# Substitutions in a nanobody designed against a bacterial regulator

Our target is a predicted transcriptional regulator from bacteria.

Target sequence: MNTNIKLNNRLKVARAELNISQGQLASMAGVSRQTISSIETGQYCPSAKLALILSKCLQKNFEDLFYLEEE

Starting nanobody, numbered sequentially along the chain: QVQLVESGGGSAQPGGSLRLSCAVSGSLDDIMFMGWFRQAPGKQRELVARIIAVDGGTNYADSVKGRFTISRDNGWNTVYLQSNSLKPEDSAVYYCNVQRLPLRPTAENMYWGQGTQVTVSS

Co-folded model of the target and the binder:
Amino acid sequence: MNTNIKLNNRLKVARAELNISQGQLASMAGVSRQTISSIETGQYCPSAKLALILSKCLQKNFEDLFYLEEE
Amino acid sequence: QVQLVESGGGSAQPGGSLRLSCAVSGSLDDIMFMGWFRQAPGKQRELVARIIAVDGGTNYADSVKGRFTISRDNGWNTVYLQSNSLKPEDSAVYYCNVQRLPLRPTAENMYWGQGTQVTVSS
């Protein structure tokens, strides 16, 4: 049975603060734009490595960018 | 390690122009942003303009859009800020800034020049 807990994020807000696009963030992180979009919408839970890379690219602490939420 | 040397600051009349240059040396791998910040007395340092290294896109502060243009040479050895239609509120110390992808947790990722004063007479 899957838990009712999901990983949520503030990627869209953080990108807007840096004024960068999904495509630009994807290029920085070495993934596709569609990967960034699917993470932002919650359709894809990134690996810990990718989540940390995104946090560093967006100049945020991991905990400020990713958090747990009950569905 | 990255070293930044600014030039081109000075005094201008309102409506005048200055071109700031930043000579960049050292390792240029993994650059995320290159650009300019400024700080007026009693204010926080603010972004003026930057280049997003992955695709050459640019960001400008609203206060300088249409008046300032950031550019770079092909080798990323020099970053320029062409500052036109200068106003007294543009008076500040301007800092060249390079930000690297933070791929190593303990490594320095943000580099600053010494700053160059821009003064626009009121």

The structures and changes in binding we discuss are all computed, and none is measured.

## G56->S + L101->I + M110->N

Our first mutant, G56->S + L101->I + M110->N, is predicted to boost binding. In the binder's CDR3, L101 only grazes target M28 and C57, whereas isoleucine rests against M28. Positions 56, in CDR2, and 110, in CDR3, make no lasting target contact before or after. A better hydrophobic fit at 101 is a plausible explanation, although the three substitutions arrive together. This mutant becomes our reference, the design to beat.

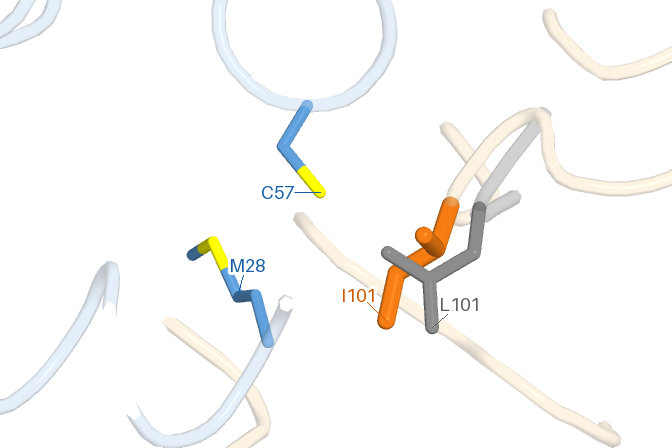
L101->I beside target M28 and C57, with the old side chain gray, the new one orange and target residues blue. Here and below, any dashes link polar atoms that lie close in one sampled model; only those that persist from model to model count as bonds in the text.

## I52->P + D55->E + N59->S + L103->P

The calculation strongly disfavors I52->P + D55->E + N59->S + L103->P. In the reference, CDR2 holds target Q24 with I52 and D55, the latter through a hydrogen bond, while binder N59 bonds to the backbone of target N19. L103 leans on the binder's own I53. The mutant has no reliable placement, perhaps because both polar contacts are disturbed while two prolines constrain the loops.

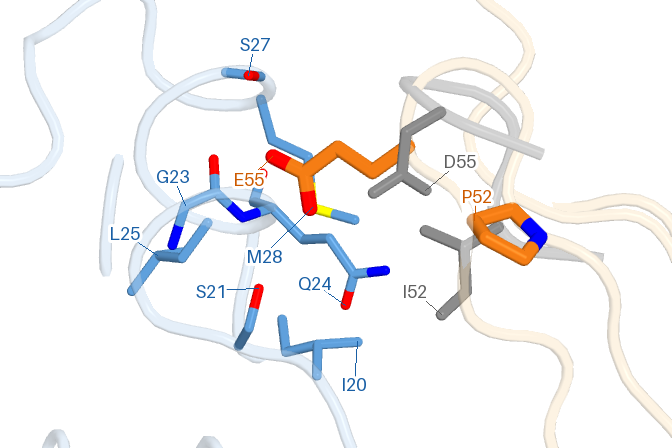
D55->E and I52->P near target I20, Q24 and M28, laid onto the reference pose.

## F33->L + R50->T + D55->E

With F33->L + R50->T + D55->E, binding is far less likely, by the model. F33, in CDR1, normally sits against hydrophobic target residues I20 and M28, and R50, in CDR2, just reaches target L18. Both become shorter, while the partner of target Q24 grows longer. No convincing complex emerges, and we cannot separate the three effects.

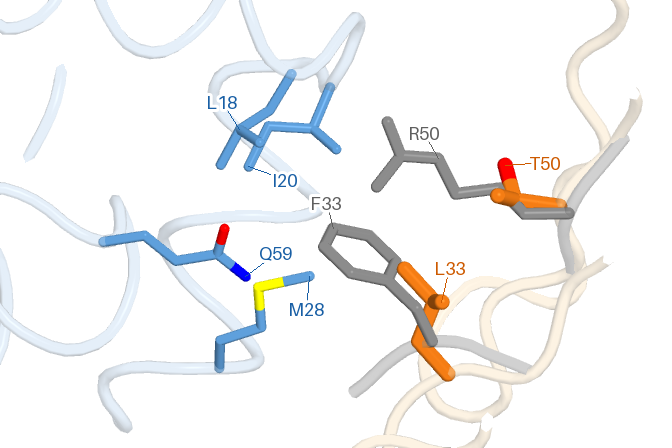
F33->L and R50->T near target L18, I20 and M28, laid onto the reference pose.

## F33->M + I52->L + D55->Y + G57->I

F33->M + I52->L + D55->Y + G57->I is predicted to diminish binding sharply. The ring facing target I20 and M28 becomes a flexible chain, and three binder residues around target Q24 change at once. Tyrosine and isoleucine may crowd a space that suits aspartate and glycine, but the modelled arrangement is too uncertain to tell.

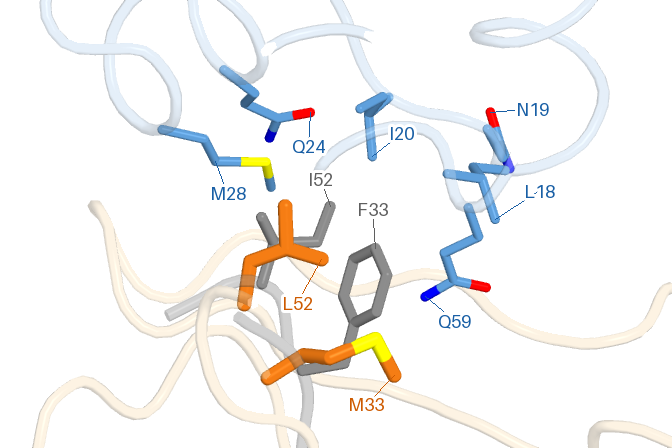
I52->L and F33->M near target I20, Q24 and M28, laid onto the reference pose.

## F33->A

F33->A, on its own, is heavily disfavored by the calculation. Alanine removes the ring that covers target I20 and M28, and the model can no longer place the nanobody with confidence. Since nothing else changes, we can infer that this hydrophobic contact is central to the interface.

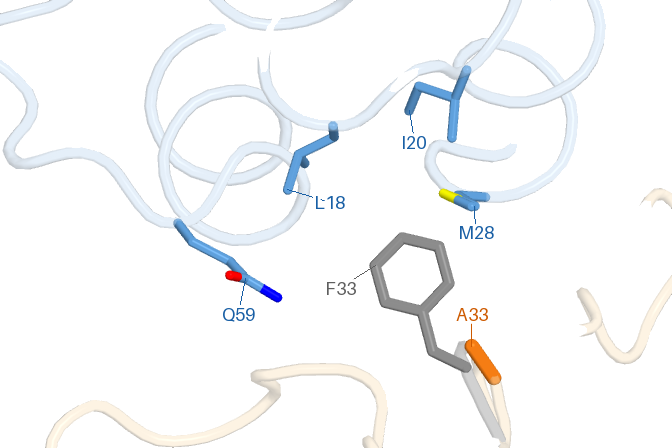
F33->A near target L18, I20 and M28, laid onto the reference pose.

## I52->R + G57->F + I101->F + P102->N

By the model, I52->R + G57->F + I101->F + P102->N is much less likely to bind. Binder I52 and G57 lie by target Q24, I101 meets target M28, and P102 rests on target K56. Three of these gain bulk, and CDR3 loses a stiffening proline. Crowding or a looser loop could explain why no dependable pose remains.

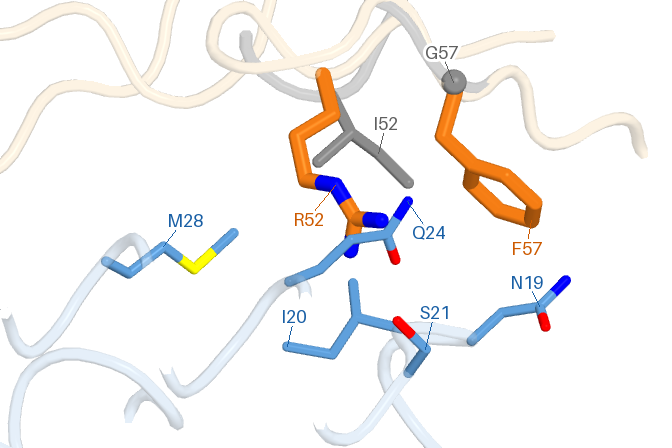
I52->R and G57->F near target I20, Q24 and M28, laid onto the reference pose.

## N109->D

N109->D leaves predicted binding essentially unchanged. Neither asparagine nor aspartate at this CDR3 position keeps a contact with the target, so the added charge seems to matter little. We keep the reference, with N109.

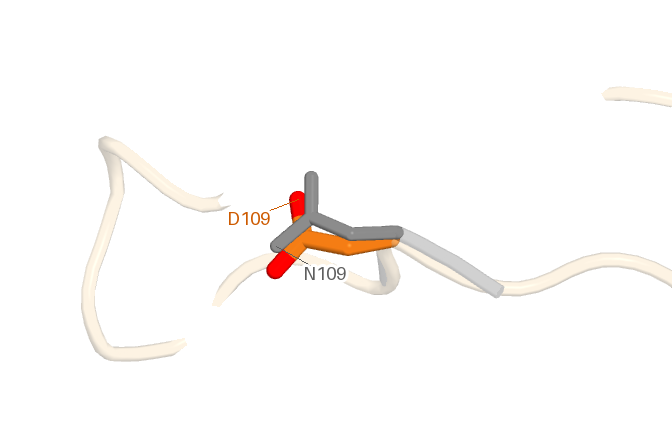
N109->D, with no target residue close enough to draw.

## M32->L

The calculation disfavors M32->L. In CDR1, methionine lies against target M28 and C57; leucine keeps M28 but trades C57 for target Q59. The neighbors shift too: binder F33 and I101 both lose M28, and I101 moves to target K56 and C57. In this setting, the branched side chain appears to leave M28 less well covered. M32 stays in the reference.

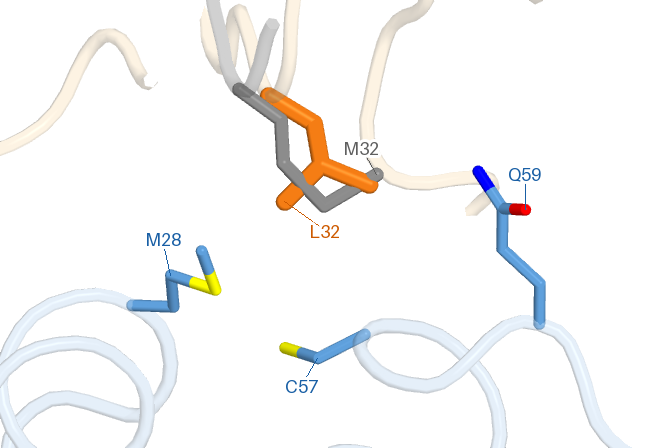
M32->L beside target M28, C57 and Q59.

## I31->L + M32->L + Q99->A + R100->K

I31->L + M32->L + Q99->A + R100->K is favored by the calculation. This time L32 retains both target M28 and C57. In CDR3, alanine at 99 gives up glutamine's hydrogen bond to target Q59 and only brushes it, while binder positions 31 and 100 remain without steady contacts. Binder I101 shifts from target M28 to C57, and I52 loosens its hold on target Q24.

So a substitution that is disfavored alone can belong to a favored combination. The smaller residue at 99 may give leucine room to settle, though no mutant isolates that effect. We carry all four substitutions into the new reference.

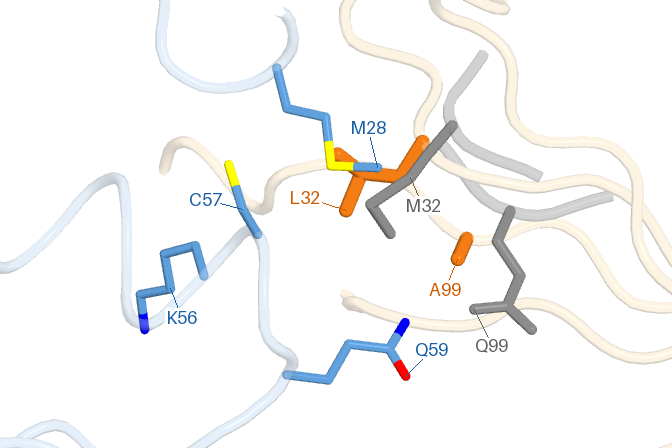
M32->L and Q99->A beside target M28, K56, C57 and Q59.

## F33->Y

F33->Y is predicted to diminish binding severely. In the current reference, F33 nestles against target L18 and M28. Tyrosine adds just a hydroxyl, yet the complex loses any well-defined arrangement. This hydrophobic site probably lacks either the room or a hydrogen-bonding partner for it.

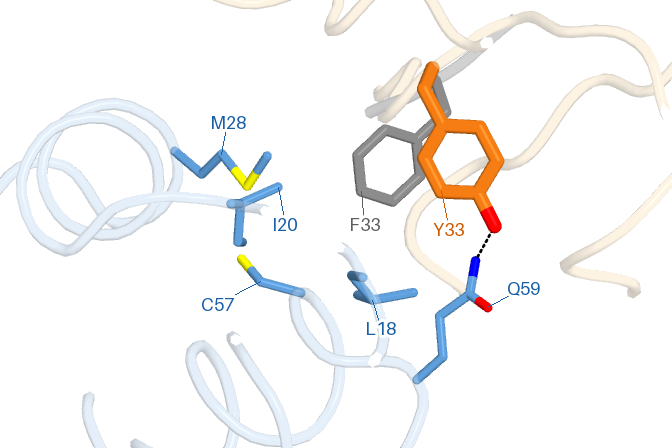
F33->Y beside target L18, I20 and M28.

## L32->A + R50->N + I52->L + A99->H

The model finds L32->A + R50->N + I52->L + A99->H far less likely to bind. Alanine strips away most of the side chain touching target M28 and C57. Binder R50 now hydrogen-bonds to the backbone of target L18, a distance asparagine may not span. I52 and A99 touch the target only lightly. With no trustworthy pose for the mutant, the blame remains shared.

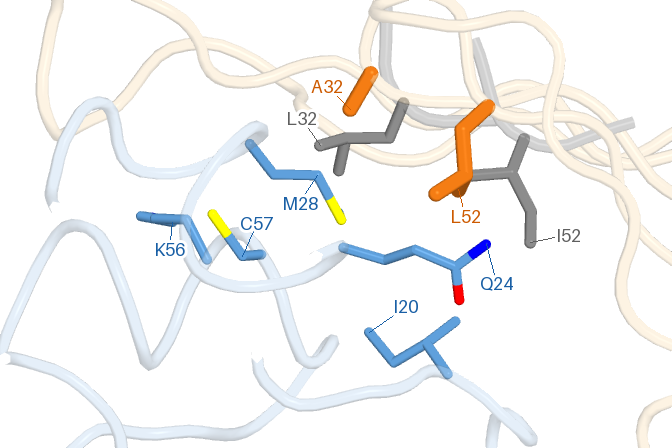
I52->L and L32->A beside target I20, Q24, M28 and C57.

## F33->L

Taken singly, F33->L is strongly disfavored by the calculation. Leucine is hydrophobic, like the phenylalanine that meets target L18 and M28, but the model finds no secure way to seat this mutant. Together with the alanine and tyrosine results, this suggests that the site needs the size and flat, nonpolar shape of a phenyl ring.

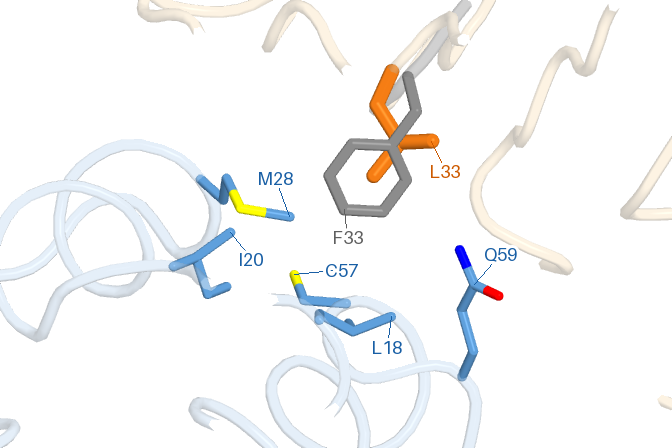
F33->L beside target L18, I20 and M28.

## D55->E

A large drop in binding is predicted for D55->E. Here we do have a pose to inspect. Glutamate still touches target Q24, but aspartate's hydrogen bond is gone. Binder L32 also loses target M28, and binder N59 no longer lies snugly against target N19. The charge is the same, so length is the likely problem: one extra methylene seems to spoil the bond and nudge the wider interface.

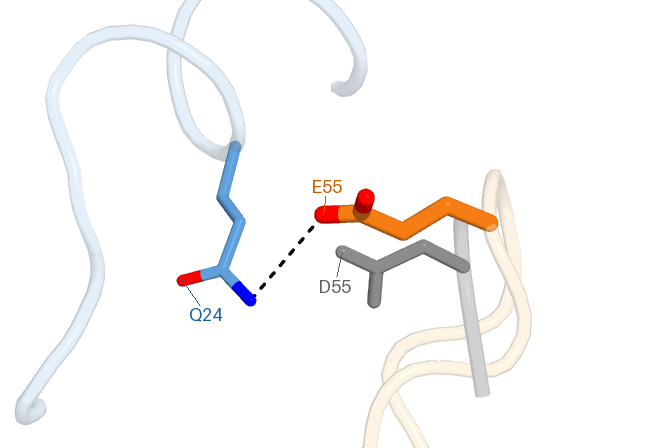
D55->E beside target Q24.

## A107->D

A107->D is more likely to bind, by the model. This CDR3 position has no persistent target contact as either alanine or aspartate, so the contacts do not explain the gain. An effect on loop shape or longer-range electrostatics is possible. D107 joins the reference.

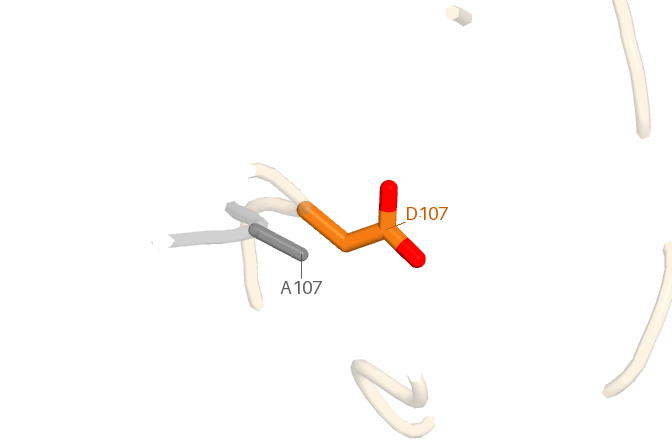
A107->D, with no target residue close enough to draw.

## P102->Y

P102->Y is predicted to diminish binding. Like proline, tyrosine leans on target K56, and it even adds a backbone hydrogen bond to that residue. Next door, however, binder I101 loses target C57. Proline may hold CDR3 in a shape that is worth more than the extra bond, and it stays in the reference.

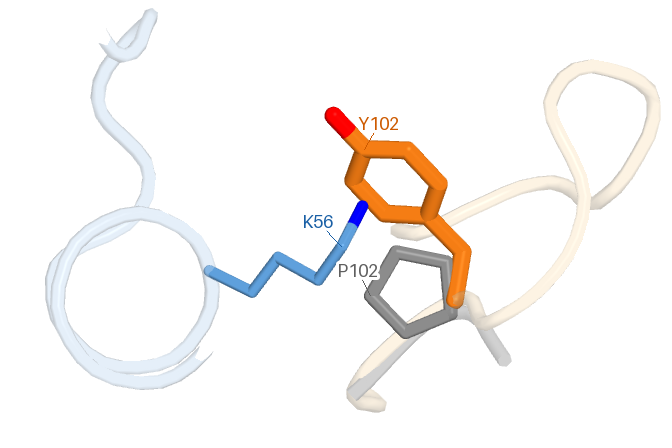
P102->Y beside target K56.

## F33->W + V54->S + N59->H + A99->L

The calculation weighs heavily against F33->W + V54->S + N59->H + A99->L. Tryptophan enlarges the ring that fits target L18, I20 and M28, and serine makes the contact with target S27 and M28 polar. Histidine replaces the amide bonded to target N19, and leucine adds bulk by target Q59. Any of these could account for the lack of a credible pose.

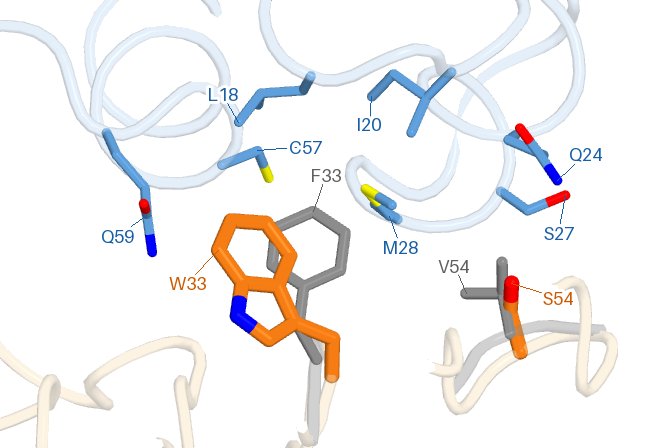
F33->W and V54->S near target L18, I20, S27 and M28, laid onto the reference pose.

## L32->R + D55->E + I101->R + P102->Y

Binding becomes much less likely, by the model, with L32->R + D55->E + I101->R + P102->Y, and the nanobody's position is unresolved. Two of these substitutions are already disfavored singly. The others put long, charged arginines where L32 meets target M28 and C57 and where I101 meets target K56 and C57. That chemistry probably suits neither a nonpolar patch nor a neighboring lysine.

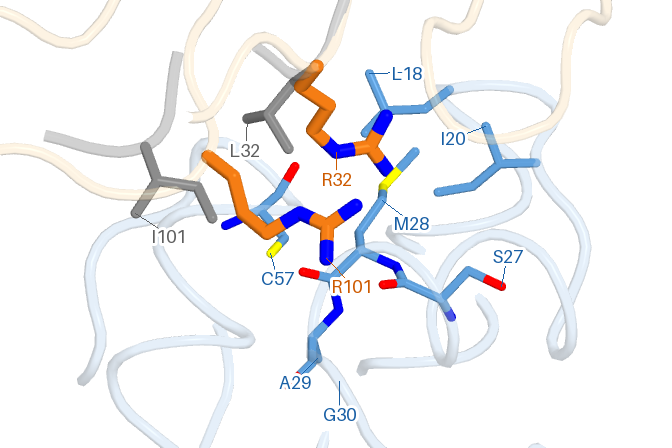
L32->R and I101->R near target M28 and C57, laid onto the reference pose.

## N59->D + A99->L + P102->R

N59->D + A99->L + P102->R is predicted to diminish binding greatly, again without a settled pose. Aspartate cannot donate a hydrogen bond as asparagine can, which may break the link to the backbone of target N19. Leucine could crowd target Q59, and arginine brings positive charge up to target K56. Their separate contributions are unknown.

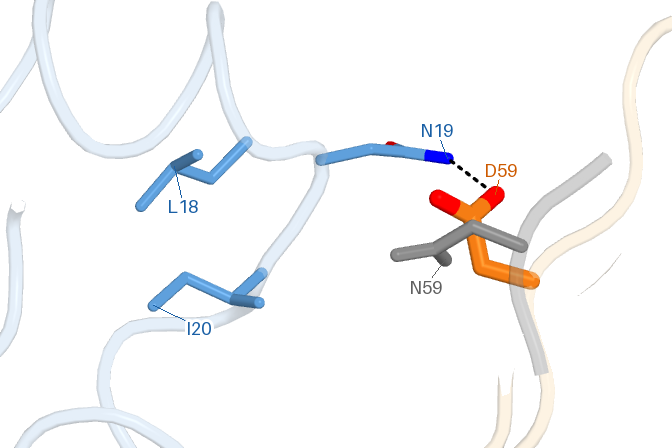
N59->D beside target L18, N19 and I20.

## What this target asks of a binder

Our best design is the reference that emerges from A107->D. It carries I31->L + M32->L + G56->S + Q99->A + R100->K + L101->I + A107->D + M110->N. Its modelled interface is confident, and it is far more likely to bind than the starting nanobody, by the model.

Final sequence: QVQLVESGGGSAQPGGSLRLSCAVSGSLDDLLFMGWFRQAPGKQRELVARIIAVDSGTNYADSVKGRFTISRDNGWNTVYLQSNSLKPEDSAVYYCNVAKIPLRPTDENNYWGQGTQVTVSS

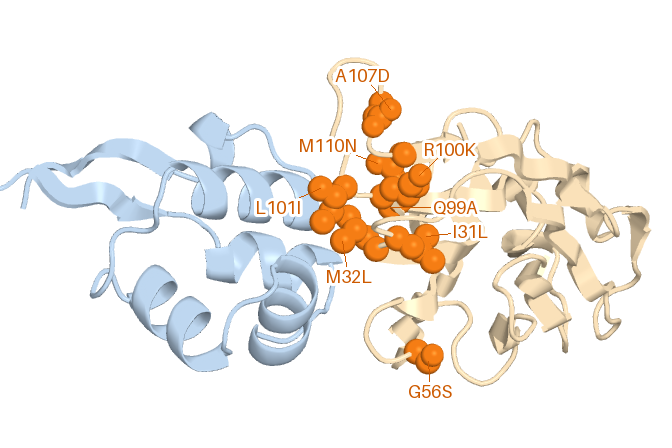
The final complex, with the target pale blue, the binder pale orange and side chains that differ from the start as orange spheres.

The predictions favor a closely fitted hydrophobic center. Binder F33 covers target L18, I20 and M28, and every mutant that replaces it fares far worse. Around it sit medium-sized nonpolar side chains: L32 on target M28 and C57, V54 on target S27 and M28, and I101 and P102 on target K56, with I101 also reaching C57. Leucine at 32 is favored only in combination, in a design with alanine at 99.

Around that center, the predictions favor polar side chains of the right reach. The clearest case is binder D55, bonded to target Q24. Binder R50 and N59 bond to the backbone of target L18 and N19, respectively, and N110, without a steady contact when introduced, now bonds to target Q59. These three are never tested singly, so their roles are less certain.

The calculations advise against resizing the ring at 33 or making it polar, lengthening the acid at 55, and trading proline at 102 for tyrosine. More tentatively, they disfavor bulk or positive charge along the target's M28, K56 and C57 patch. They leave more freedom at CDR3 positions without target contacts, where aspartate is neutral at 109 and favored at 107.